Target, a GGDEF domain-containing protein from a Gammaproteobacteria bacterium: MIRPAVARNRIGPLLDQLIIQLNGEGSATQAAWFRRIRRSLDSAHDDFEVLIPIQALSTTQAVGFCFSEDADVLINRILEKAAELAAEFEFDQSSERLKH

Starting binder, a nanobody numbered sequentially along its chain: DVQLVESGGGLVQAGGSLRLSCAASGFTGNTRSMYWGRQAPGKGREWVSGINVKQGFIAYASSVKGRFTISRDNAKNTLYLQMNNLKPEDTALYYCVKRTNPDDDDDDDDNYIDYWGQGTQVTVSS

The site was mostly helical. It included the target's Trp33, Arg36, Ile37, Arg39 and Ser40, a hydrophobic stretch of Phe48, Leu51 and Ile52, and the nearby acids Asp46 and Glu49. The nanobody met it with all three CDR loops and part of its framework. Every structure and binding outcome described here was computed, and none was measured. Each step made one replacement in the parent, the best design up to that point.

The replacement F57Y, in CDR2, was strongly disfavored by the calculation. The binder's Phe57 had nestled among the target's Trp33, Arg36, Ile37, Ser40 and Ala56, whereas the tyrosine variant could not be placed reliably. This largely nonpolar pocket may have had no room or partner for an added hydroxyl.

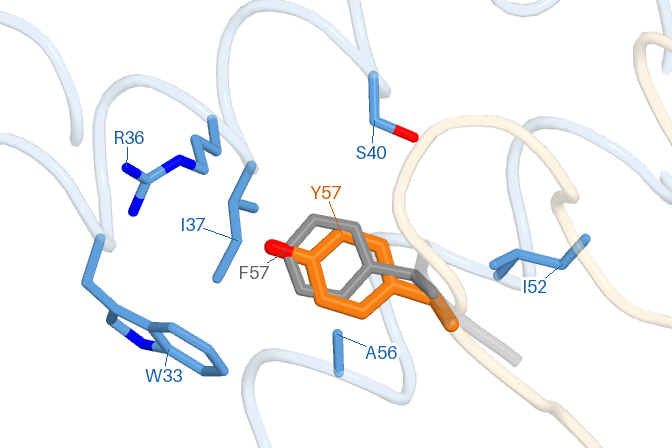
F57Y among the target's Trp33, Arg36, Ile37, Ser40, Ile52 and Ala56, with the old side chain gray, the new one orange and target residues blue. Throughout, dashed lines are the polar contacts of just the one model drawn; the text counts only contacts that most of the models share.

Next door, G56I ranked worse. The binder's Gly56 had made no lasting contact with the target, and the variant's pose was uncertain. Glycine allows backbone angles that isoleucine resists, so the replacement may have distorted the turn presenting Phe57.

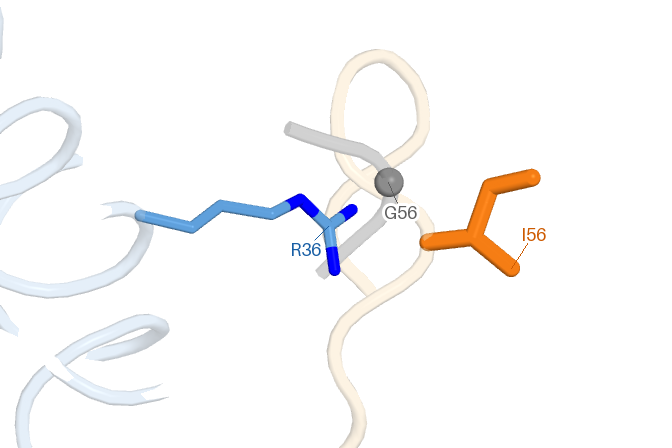
G56I near the target's Arg36.

In CDR3, D107E left predicted affinity essentially unchanged. Asp107 had only grazed the target's Ser43 and His45, and the longer glutamate found no steady partner. The parent was still the starting design.

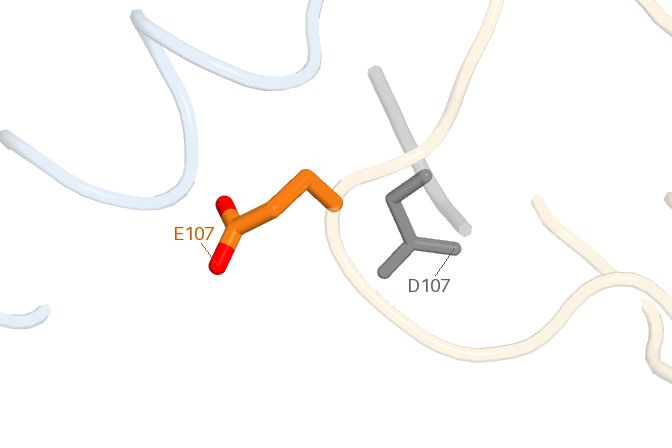
D107E, with the old binder laid onto the new pose and no target residue close enough to draw.

With N52D, in CDR2, predicted affinity was much higher, and this variant became the parent. Like asparagine, the aspartate hydrogen-bonded to the target's Ser40 and lay against Ile52. Elsewhere, the binder's Arg32 gained a hydrogen bond to the target's Ser43. A carboxylate is a stronger acceptor than an amide of the same size, which may have improved the bond to Ser40. Its charge may also have suited a helix bearing Arg36 and Arg39.

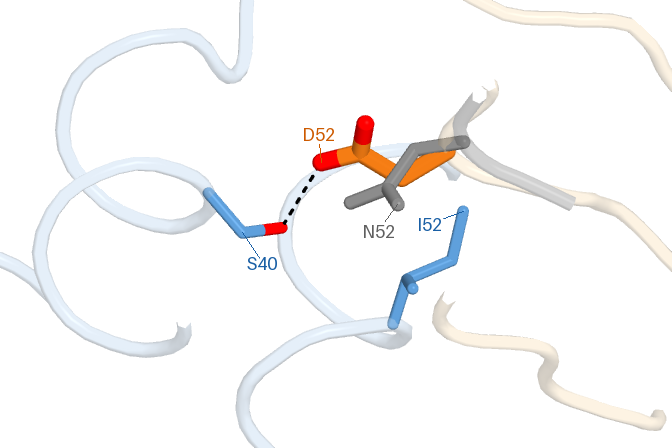
N52D beside the target's Ser40 and Ile52.

The calculation disfavored I51T. Both side chains at this CDR2 position made only glancing contact with the target's Ile52. Residue 51 usually points into a nanobody's core, so a polar threonine may have weakened the loop's support.

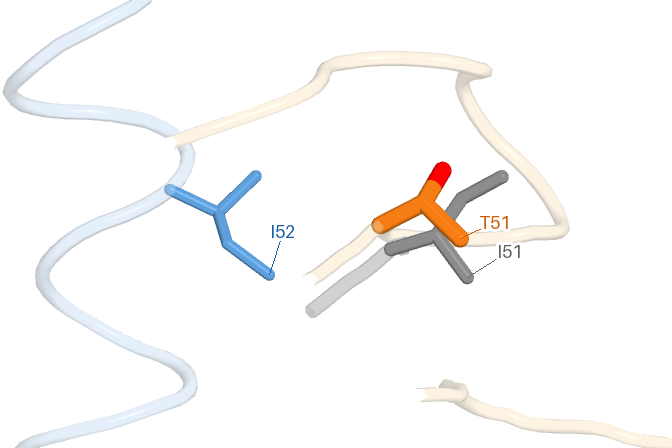
I51T near the target's Ile52.

D52R was expected to reduce affinity sharply. The arginine kept the contacts with the target's Ser40 and Ile52, reached Glu49, and added hydrogen bonds to Ser43 and the target backbone. However, the binder's Arg32 lost its bond to Ser43, and its Gln55 left the target's Arg39. The new contacts apparently could not compensate for putting a long, positive side chain in place of a compact acid.

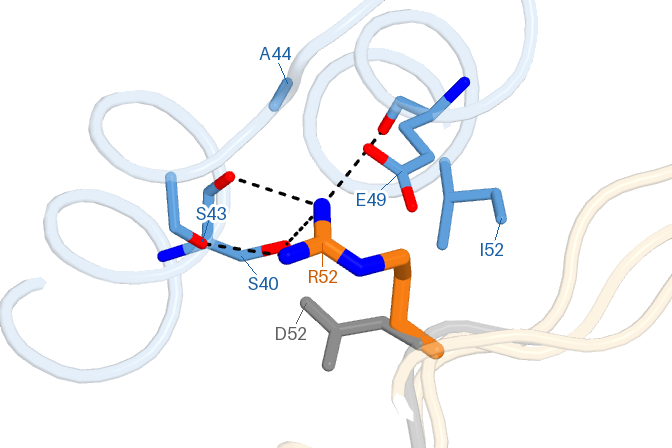
D52R with the target's Ser40, Ser43, Ala44, Glu49 and Ile52.

Predicted affinity was lower with R99N, in CDR3. Arg99 had formed salt bridges with the target's Asp46 and Glu49, while asparagine merely brushed Glu49. The binder's Asp114 now sat close to both acids, and its Arg32, Trp47 and Ser62 lost contacts. Removing the positive charge probably exchanged attraction for repulsion.

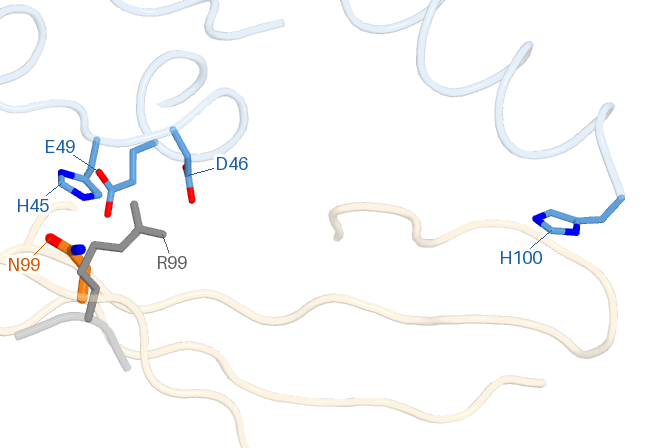
R99N with the target's His45, Asp46, Glu49 and His100.

The CDR2 replacement I58V ranked better and joined Asp52 in the parent. Valine, like isoleucine, scarcely reached the target's Ile52 and Gln55. The contacts did not explain the gain, since the binder actually lost the Arg32 bond to Ser43 and the contact of its own Gln55 with Arg39. That Arg32 bond was evidently dispensable.

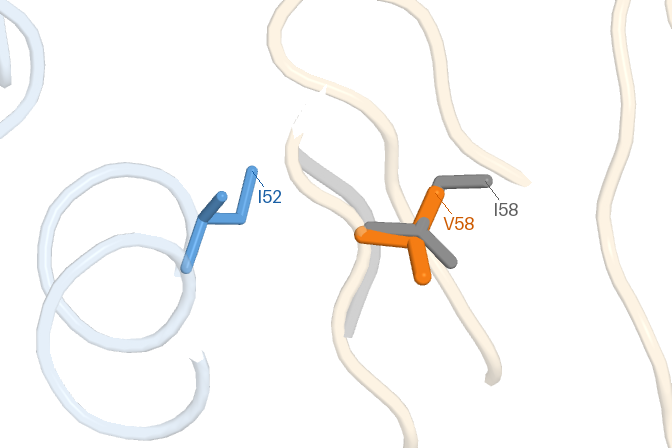
I58V near the target's Ile52.

I51V ranked level with the parent and was not kept. The light touch on the target's Ile52 persisted, although the binder's Arg32 no longer rested against Glu49. Valine has nearly the shape of threonine, so its tolerance suggested that polarity had been the trouble with I51T.

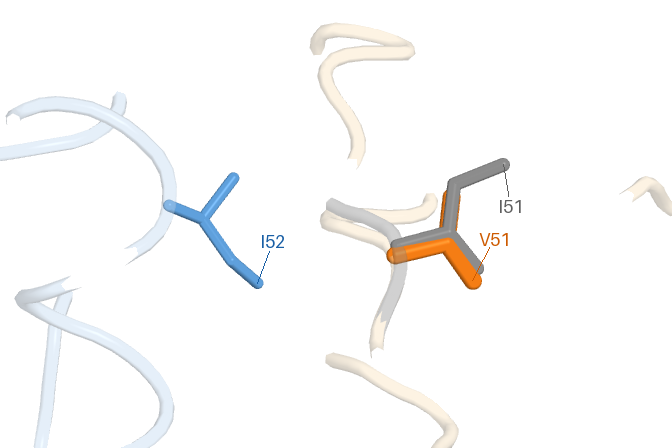
I51V near the target's Ile52.

D52M ranked far worse. Methionine spread across the target's Ser43, Glu49 and Ile52 but gave up the hydrogen bond to Ser40. Broader packing seemed a poor substitute for a charged acceptor.

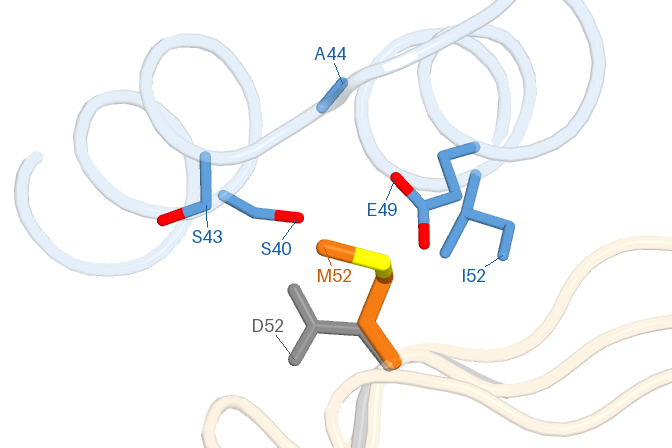
D52M with the target's Ser40, Ser43, Ala44, Glu49 and Ile52.

Predicted affinity fell steeply with I51P, and no dependable pose emerged. The binder's Ile51 had hardly contacted the target, so the effect was probably indirect. Proline lacks a backbone NH and could have disrupted the strand leading to Asp52.

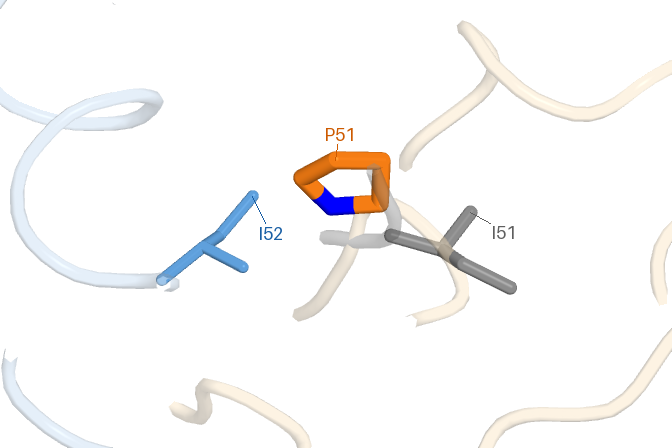
I51P near the target's Ile52, with the variant laid onto the earlier design's pose.

In CDR1, S33N was expected to reduce affinity. Both serine and asparagine hydrogen-bonded to the target's Glu49 and pressed against it. The binder's Gln55 regained Arg39, while its Ser62 lost a backbone hydrogen bond to the target's Glu90. The larger side chain may have nudged the binder, but the local contacts offered no clear cause.

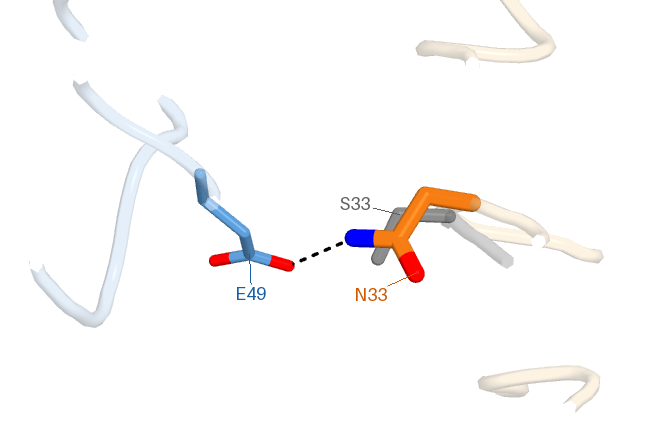
S33N beside the target's Glu49.

The calculation was indifferent to D108E, in CDR3. Neither acid held a steady contact with the target, so the extra methylene presumably had little to act on.

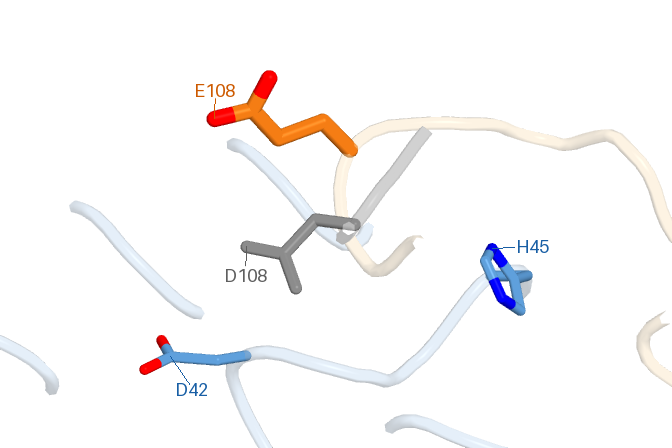
D108E with the target's Asp42 and His45.

The reversal D52N gave much lower predicted affinity. Asparagine preserved both the hydrogen bond to the target's Ser40 and the contact with Ile52. With shape and partners alike, the comparison pointed to charge as the source of aspartate's advantage.

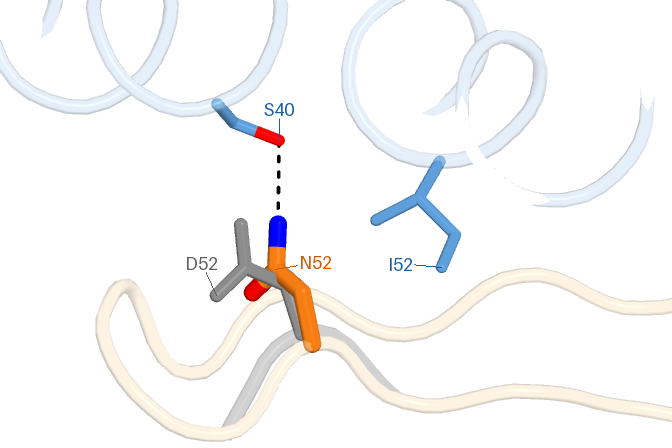
D52N beside the target's Ser40 and Ile52.

D52S was also heavily disfavored. Serine still met the target's Ile52 but made no hydrogen bond to Ser40. Being small and polar was apparently not enough without aspartate's reach and charge.

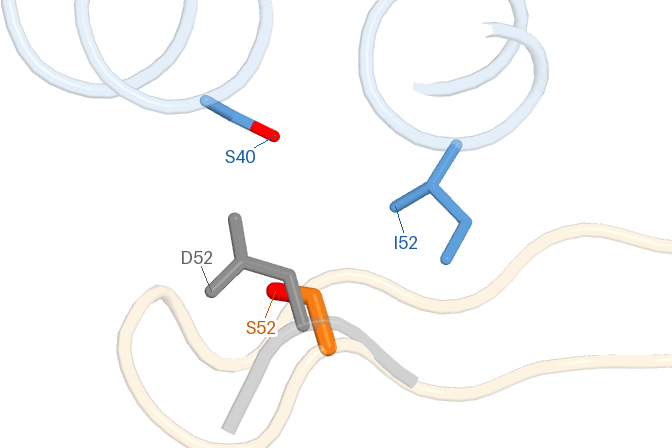
D52S beside the target's Ser40 and Ile52.

I51D ranked far below the parent, although it skimmed the target's Ile52 just as isoleucine had. The binder's Ser33 lost its packing against Glu49, and its Gln55 regained Arg39. A charge at a probably buried position would be costly, consistent with the milder penalty for threonine.

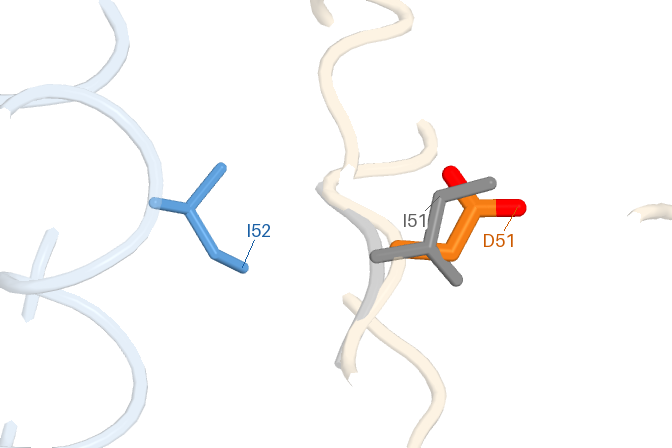
I51D near the target's Ile52.

Y35K, in CDR1, was expected to enhance affinity and was adopted. Tyr35 had no lasting target contact, whereas lysine formed a salt bridge with the target's Asp46 and lay along Phe48. The binder's Ala59 also reached Phe48, and its Gln55 returned to Arg39. In exchange, Arg32 and Ser33 lost packing against the target's Glu49, and Trp47 against Leu51. Lysine probably suited this spot because it offers a hydrocarbon stem to the aromatic ring and a positive tip to the acid.

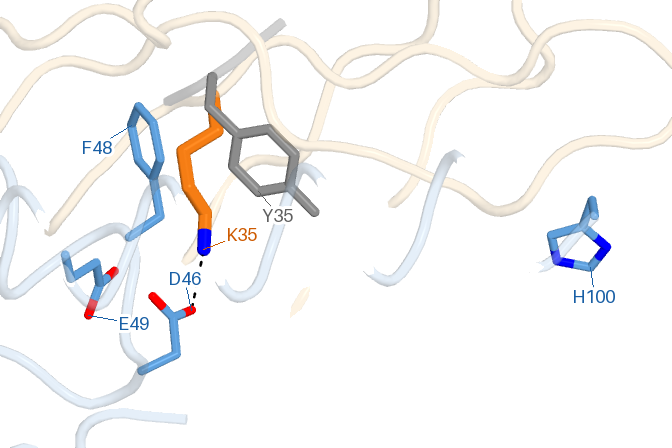
Y35K with the target's Asp46, Phe48, Glu49 and His100.

The best design overall carried Y35K+N52D+I58V. It ranked far better than the start, and its interface was predicted with confidence.

Final binder: DVQLVESGGGLVQAGGSLRLSCAASGFTGNTRSMKWGRQAPGKGREWVSGIDVKQGFVAYASSVKGRFTISRDNAKNTLYLQMNNLKPEDTALYYCVKRTNPDDDDDDDDNYIDYWGQGTQVTVSS

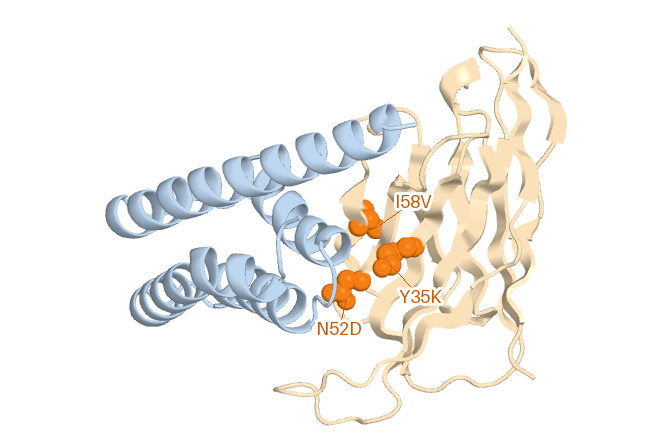
The whole final complex, with the target pale blue, the binder pale orange and the side chains that differ from the start as orange spheres.

Against this target, the predictions favor matching charge and size to each part of the site. At binder position 52 they favor aspartate facing the target's Ser40, far ahead of asparagine, serine, methionine or arginine. The target's Asp46 and Glu49 call for positive partners, supplied by Lys35 and Arg99, with a small Ser33 bonding to Glu49. The pocket around the target's Trp33 and Ile37 is best served by phenylalanine at 57. Around it, the calculation prefers glycine at 56, valine at 58, and isoleucine or valine at 51, probably for their effects on the loop itself.

Other modelled contacts went untested. The binder's Trp47 and Ala59 covered the target's Phe48, and its Glu46, Gln55, Tyr60 and Ser62 bonded to the target's Arg97, Arg36, Gln55 and Glu90, respectively. The binder's Asp109 and Tyr112 held His45, while either acid served at 107 and 108. The predictions argue against a hydroxyl on the ring at 57, bulk at 33 or 56, a polar residue or proline at 51, and loss of the charge at 52 or 99.